The target is the EIIA component of an ascorbate-specific phosphotransferase system from Eubacteriales. Its binding site spans helices, loops and part of a strand, mixing hydrophobic and charged side chains.

Target sequence: MITDFLNEKTIQLKVKAVDREDAIRKAAACLVEEKKIKQDYIEQMIEALHKFGPYIVVIPGIALAHAEAGSTVMEECMSMMTLKEPIAFGHESNDPVSVVIVIASNTKDKHLEVLMDMSKLLMKKEFIQLLNESEDVNEILNYFKIEEEKK

The starting design is a helical minibinder of 94 residues: MSEEEKKEKEEKEERDEFMFEVFKEMLEIEEEMHKVAKKSKGSPEFEKLFRELGRLFPEVFLLIVSNAPKEKVKEKFKELKQVAEKIKEAAKRQ

A model of the two together, with the target as the first chain:
């Protein structure tokens, strides 16, 4: 279930960030606090962005920040952050970004299933509108619970 | 459950399994490419290939999560795999 990975500690709404690197750092900070990842994982995500370009902007308005799994990942985790003002990540067609999702991936199918399920929800206009307008994490969590019950 | 409902459920499950397996393989390839990129000395050839991979990854991702026809997903994923192979071949020449 999406709510196994996303909760009130890992969802942030209407965050101000000055650029794409700042957005990634802010989106991932809660995972460092929860001891799910080391600080170095954040630097790895930024290094990957610089090497490959803005490949992480996978859906219009959505960045999926990630790096290779390794010793900097303590356990599988995710965070989600909405931006108060959209930010350019440099993608020609999917910019600007208003939602940053951090994944600290692994090889487990359950984590990948949750990522895929959440990504499909991000294709829905009503969910994007909710993310853009909401200031209450419980609204986001309730949306996830309702959509999970449909499955 | 009616026979028609069973068939529809089976077809959906088969489609979901196909998309999940492509999604998983794509992410595994990306992780391998991150490892290659770390060991790369950087050249115009590598830069071009990594940028092409970076363009293709979101395209395949979007096709999967938007439930595009399986054949469209297969064709775009084939392009992604071909670029990944070129990166691996270029790495052997470094």
């Amino acid at each position: 279930m999406i709510t196994d990975f996303l909760n009130e500690k890992t969802i942030q709404l209407k965050v101000k960030a000055v650029d794409r690197e700042d957005a990634i750092r802010k989106a991932a900070a809660c995972l460092v606090e929860e001891k799910k990842i080391k600080q170095d994982y954040i630097e790895q995500m930024i290094e990957a962005l610089h090497k490959f370009g803005p490949y992480i902007v996978v859906i219009p308005g959505i960045a999926l920040a990630h790096a290779e799994a390794g010793s900097t990942v303590m356990e599988e985790c995710m965070s989600m952050m909405t931006l108060k003002e959209p930010i350019a990540f440099g993608h020609e067609s999917n910019d600007p970004v208003s939602v940053v999702i951090v994944i600290a991936s692994n090889t487990k199918d359950k984590h990948l299933e949750v990522l895929m399920d959440m990504s499909k929800l991000l294709m829905k206009k009503e969910f994007i509108q909710l993310l853009n307008e909401s200031e209450d994490v419980n609204e986001i969590l309730n949306y996830f619970k309702i959509e999970e019950e449909k499955k | 459950m009616s026979e028609e409902e069973k068939k529809e459920k089976e077809e959906k499950e088969e489609r979901d399994e196909f998309m999940f397996e492509v999604f998983k393989e794509m992410l595994e390839i990306e992780e391998e490419m991150h490892k290659v990129a770390k060991k790369s000395k950087g050249s115009p050839e590598f830069e071009k290939l990594f940028r092409e991979l970076g363009r293709l990854f979101p395209e395949v991702f979007l096709l999967i999560v938007s439930n595009a026809p399986k054949e469209k997903v297969k064709e775009k994923f084939k392009e992604l795999k071909q670029v990944a192979e070129k990166i691996k071949e270029a790495a052997k020449r470094q």

All structures and changes in binding described here are computed predictions, not measurements. Each variant applies its substitutions to the best design so far.

Phe20Lys + Ala37Ile + Lys38Arg + Lys70Pro is predicted to diminish binding. In the binder's first helix, Lys20 forms a salt bridge with target Glu113 but gives up phenylalanine's contacts with target Asp109 and Met116. Ile37 loses target Phe52, and Arg38 loses the salt bridge to target Glu68. Pro70, away from the interface, may disturb the third helix. No single cause can be isolated.

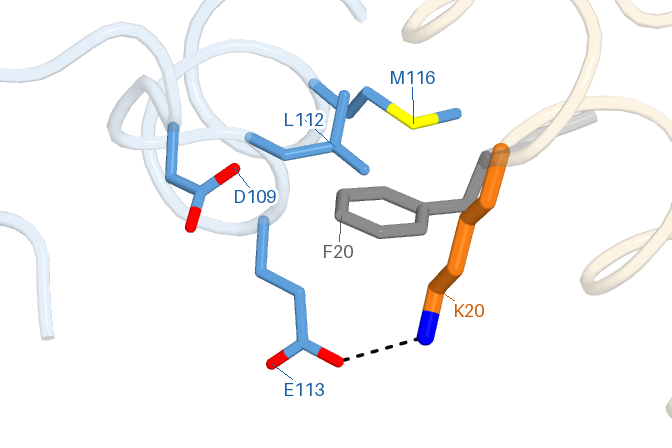
Phe20Lys, with the old side chain in gray, the new one in orange, and target Asp109, Leu112, Glu113 and Met116 in blue. Only one of the repeated predictions is pictured each time, with dashes for its possible hydrogen bonds; the discussion ignores those that don't recur across predictions.

Phe61Tyr is predicted to boost binding and is carried forward. This second-helix ring still rests against target Val58, Ile59 and Leu64, and now hydrogen-bonds to target Ser119. The gain probably comes from giving the added hydroxyl a partner while preserving hydrophobic packing. Binder Met19 also picks up contacts with target Met116 and Ser119.

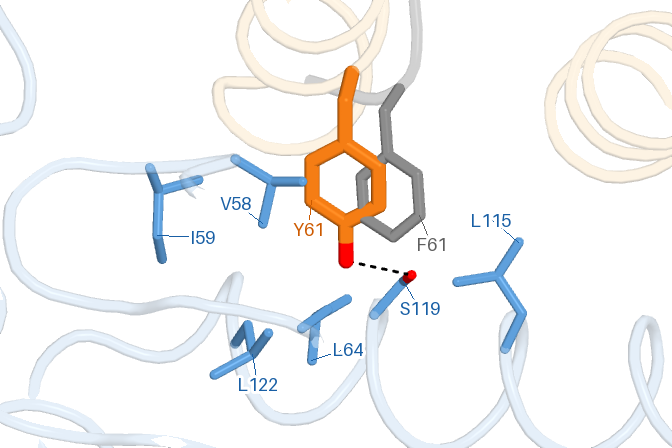
Phe61Tyr among target Val58, Ile59, Leu64 and Ser119.

Pro58Tyr is predicted to diminish binding. Proline in the second helix lies against target Tyr55; tyrosine keeps that contact and reaches target Val58 and His91. However, binder Asp16 loses its salt bridge to target Lys120, and Met19 loses its packing, suggesting that the larger ring shifts the binder's seating.

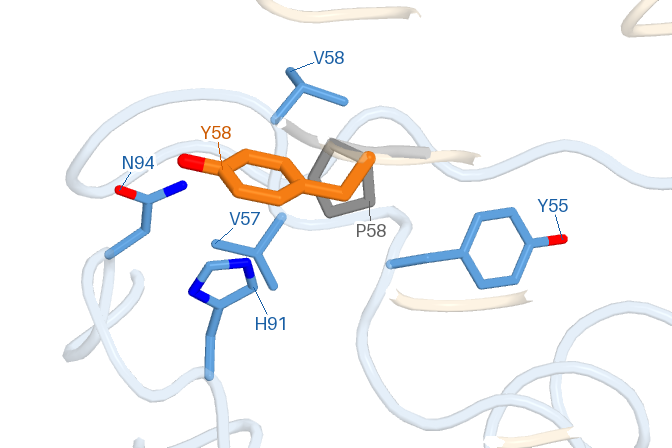
Pro58Tyr beside target Tyr55, Val58 and His91.

Phe23Tyr is predicted to diminish binding sharply. The first-helix phenylalanine touches target Leu115, Met116 and Ser119, whereas tyrosine sits among target Leu112, Leu115 and Met116. Unlike at binder position 61, no hydrogen bond appears, so the likely cost is an unpartnered hydroxyl in hydrophobic surroundings.

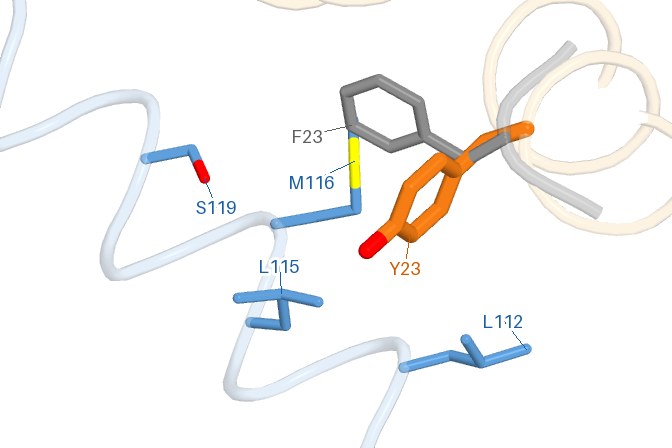
Phe23Tyr with target Leu112, Leu115, Met116 and Ser119.

Phe23Trp + Glu31Gln + Lys35Leu + Arg51Pro leaves predicted binding about the same. Trp23 meets the same target residues as tyrosine, which argues against size as tyrosine's problem. Gln31 loses a salt bridge to target Lys108, and Pro51 a hydrogen bond to the backbone of target His50, while Leu35 settles against target Glu68. Gains and losses may cancel.

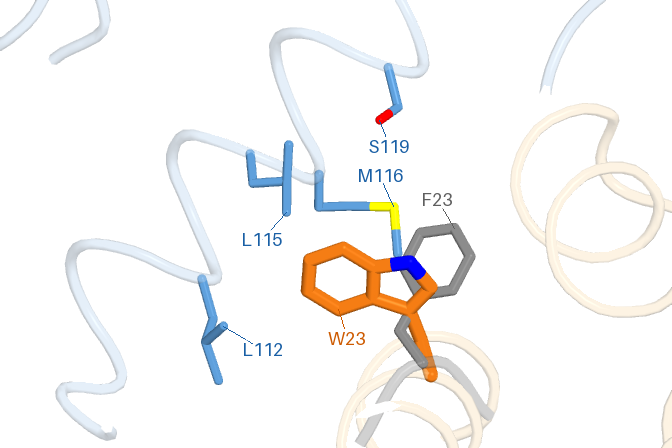
Phe23Trp with target Leu112, Leu115, Met116 and Ser119.

With Phe20Gln + Lys24Arg + Arg51Leu + Ile64Thr, predicted binding is essentially unchanged. Gln20 retains contact with target Leu112 and Met116, and Arg24 with Leu112. In the second helix, Leu51 trades the backbone hydrogen bond for packing against target Phe52, and Thr64 gives up only a glancing contact with target Met123.

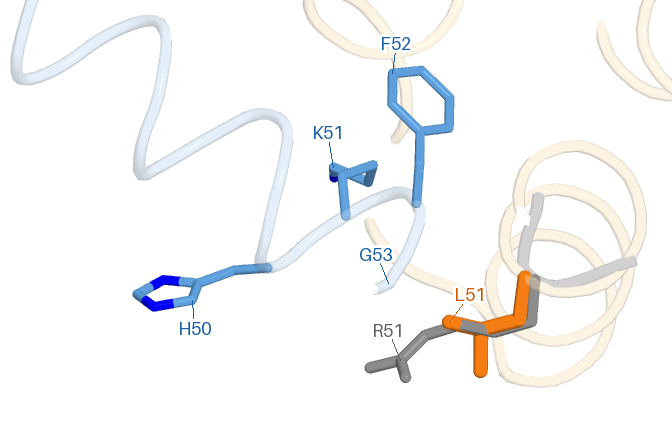
Arg51Leu near target His50, Lys51, Phe52 and Gly53.

Phe23Leu makes little difference to predicted binding. Leucine no longer reaches target Ser119 but still covers target Leu115 and Met116. This patch appears to need a hydrophobic partner, though not necessarily an aromatic one.

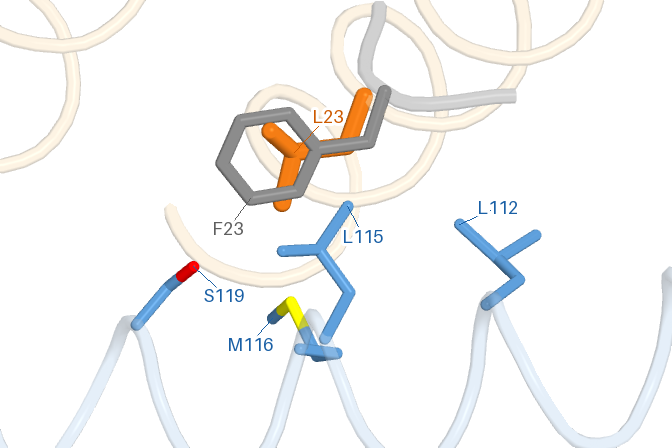
Phe23Leu with target Leu112, Leu115, Met116 and Ser119.

For Phe20Leu, predicted binding holds steady. Leucine touches target Leu112 and Met116 just as phenylalanine does, so this ring seems dispensable. The best design so far still carries only Phe61Tyr.

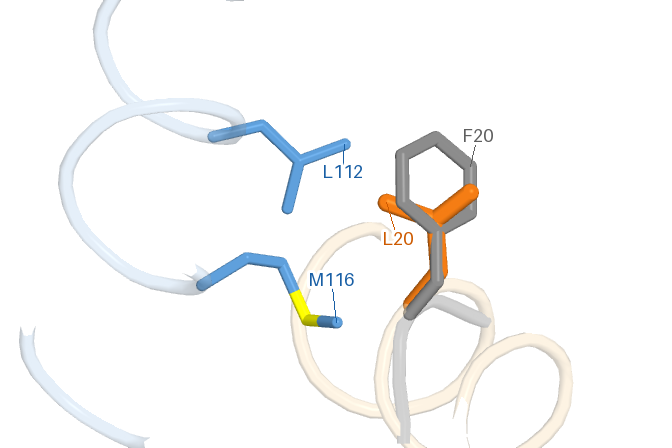
Phe20Leu beside target Leu112 and Met116.

Met33Val + Gly54Leu + Tyr61Glu + Leu62Ile is predicted to diminish binding greatly, and the binder can no longer be placed reliably. Beforehand, Met33 touches target Phe52, Gly54 grazes target Phe52 and Tyr55, and Tyr61 and Leu62 share target Ile59. Replacing the ring at 61 with a charge is plausibly costly, as is crowding at 54, but there are no dependable new contacts to distinguish these explanations.

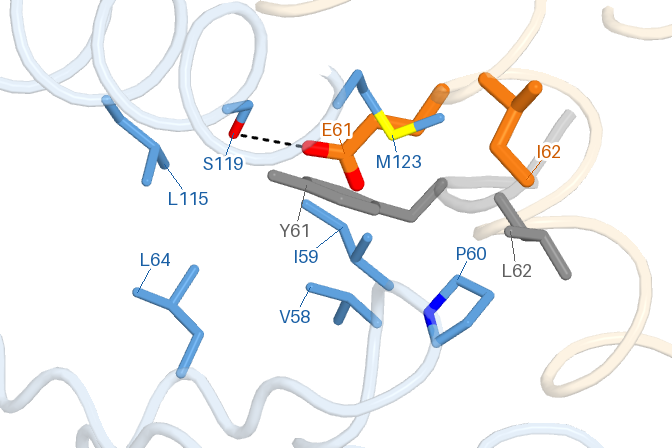
Tyr61Glu + Leu62Ile with target Val58, Ile59, Leu64, Ser119 and Met123.

Ala37Gln has no appreciable effect on predicted binding. The longer first-helix side chain keeps target Lys51 and adds target Phe52, while binder Phe50 loses its contact with that lysine. There seems to be room here, with little reward for filling it.

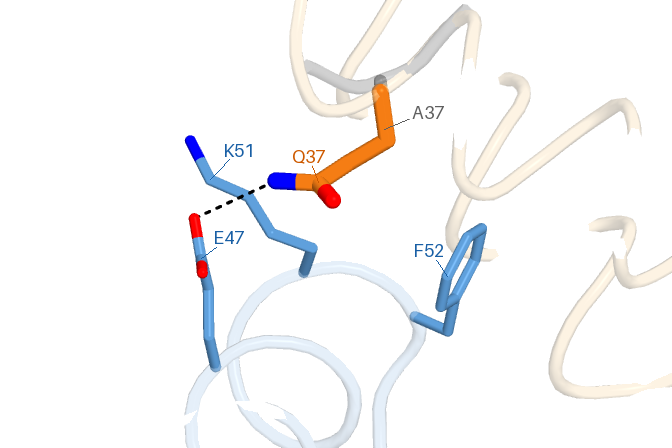
Ala37Gln near target Glu47, Lys51 and Phe52.

Phe20His + Lys24Met + Glu31Trp + Ala37Glu is predicted to diminish binding substantially. His20 loses target Leu112, while Met24 adds target Met116. Trp31 exchanges its salt bridge with target Lys108 for packing across target Glu68, Ala69, Lys108 and His111, and Glu37 pairs with target Lys51. Binder Asp16 and Met19 lose their contacts. With so much gained as well as lost, the contacts do not explain the size of the drop.

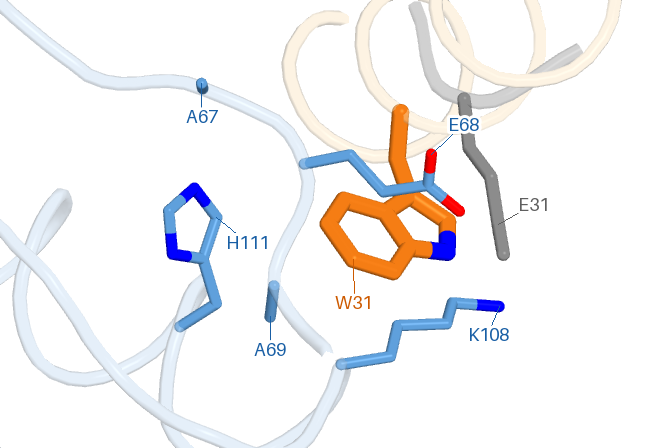
Glu31Trp among target Glu68, Ala69, Lys108 and His111.

Val65Glu is predicted to diminish binding severely, leaving no trustworthy bound arrangement. Valine in the second helix lies against target Met123. A carboxylate there would probably have to shed water against a nonpolar surface, with too little in return.

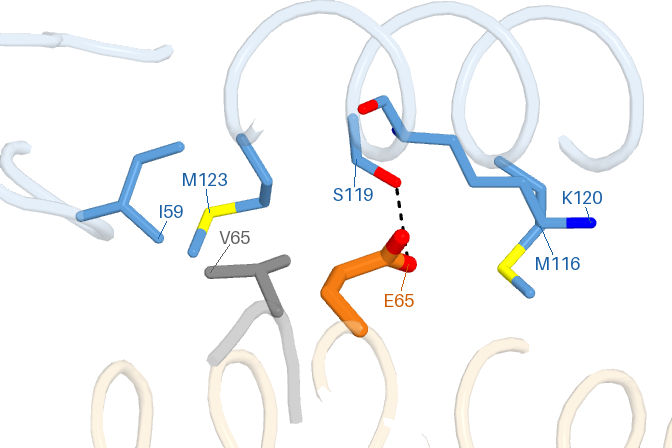
Val65Glu with target Ile59, Ser119, Lys120 and Met123.

Phe20Arg + Met26Leu + Leu53Phe + Asn67Phe is predicted to boost binding, and all four substitutions are kept. Arg20 replaces hydrophobic packing with a salt bridge to target Glu113. In the second helix, Phe53 rests against target Phe52, which leucine only brushed. In the following loop, Phe67 makes a new contact with target Lys120, although binder Asp16 loses its salt bridge there. Leu26 has no persistent target contact, and binder His34 gains a hydrogen bond to target Tyr55. The new rings and charge pair may all help, but their shares are unknown.

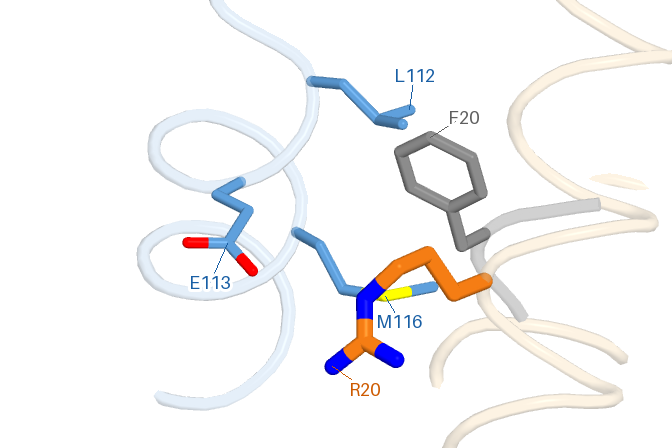
Phe20Arg beside target Leu112, Glu113 and Met116.

Leu27Ile + Glu30Tyr + Phe50Lys + Phe67Leu is predicted to diminish binding sharply. In the first helix, Ile27 gains packing against target Leu112, while Tyr30 reaches target Ile56 but loses glutamate's hydrogen bond to target His66. Lys50 stays against target Phe52 and hydrogen-bonds to the backbone of target Lys51, and Leu67 scarcely reaches target Lys120. Binder His34 and Pro58 both lose packing with target Tyr55. The lost hydrogen bond and aromatic packing may together outweigh the gains.

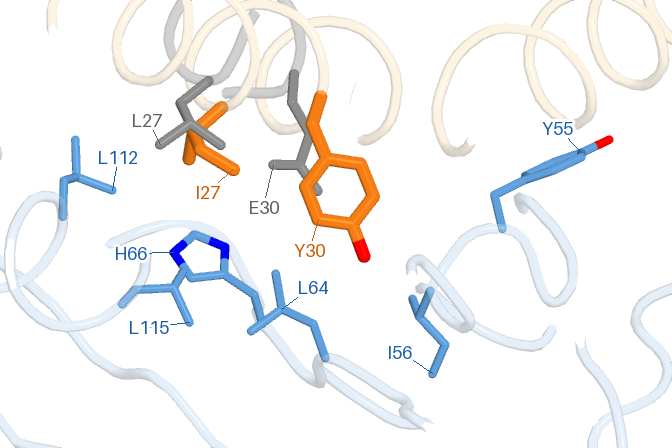
Glu30Tyr + Leu27Ile with target Tyr55, Ile56, His66 and Leu112.

Phe57Tyr leaves predicted binding about level. Either ring lies against target Tyr55 and Val58. The hydroxyl seems to be accommodated at this second-helix position without adding an interaction.

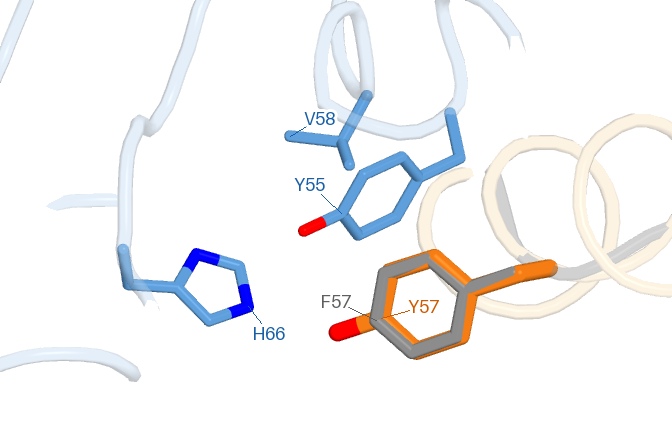
Phe57Tyr near target Tyr55, Val58 and His66.

With Met33Ala, predicted binding is much the same. Alanine in the first helix still touches target Phe52. Methionine's length may be unnecessary because binder Phe50 and Phe53 also cover that ring.

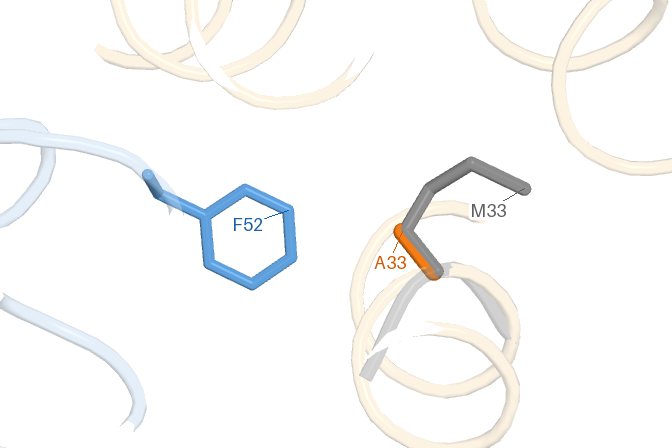
Met33Ala beside target Phe52.

The best design overall carries Phe20Arg + Met26Leu + Leu53Phe + Phe61Tyr + Asn67Phe, a combination predicted to boost binding greatly over the start, with a confidently modelled interface.

Its sequence is: MSEEEKKEKEEKEERDEFMREVFKELLEIEEEMHKVAKKSKGSPEFEKLFREFGRLFPEVYLLIVSFAPKEKVKEKFKELKQVAEKIKEAAKRQ

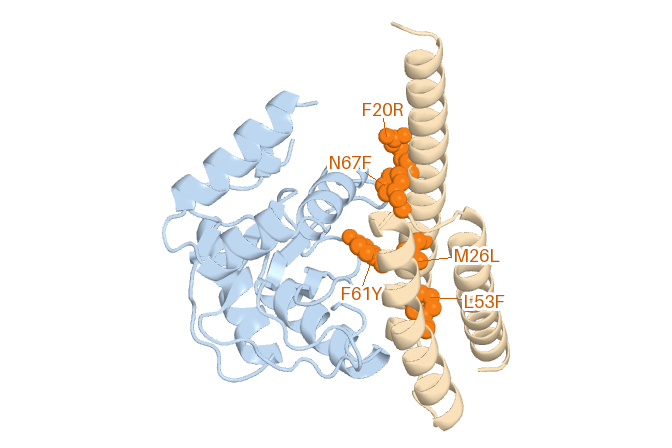
The whole final complex, with the target in pale blue, the binder in pale orange and the side chains that differ from the start as orange spheres.

Against this target, the predictions favor a hydrophobic binder face whose polar groups have partners. The clearest evidence comes from single substitutions. Binder position 61 prefers tyrosine, which packs against target Val58 and Leu64 and hydrogen-bonds to target Ser119. Position 23 suits phenylalanine or leucine against target Leu115 and Met116. Position 65 suits nonpolar valine against target Met123, and position 58 does better with compact proline than with tyrosine. Position 57 accepts phenylalanine or tyrosine, while 33 tolerates alanine and 37 glutamine.

Evidence from combined substitutions is less certain. It favors phenylalanines at binder positions 50 and 53 around target Phe52, another at 67 against target Lys120, arginine at 20 opposite target Glu113, and glutamate at 30 bonded to target His66. The predictions argue against tyrosine at 23, a bulky ring at 58, and a negative charge at 65 or, probably, 61. They also give little reason to add contacts with larger side chains when established ones are lost elsewhere.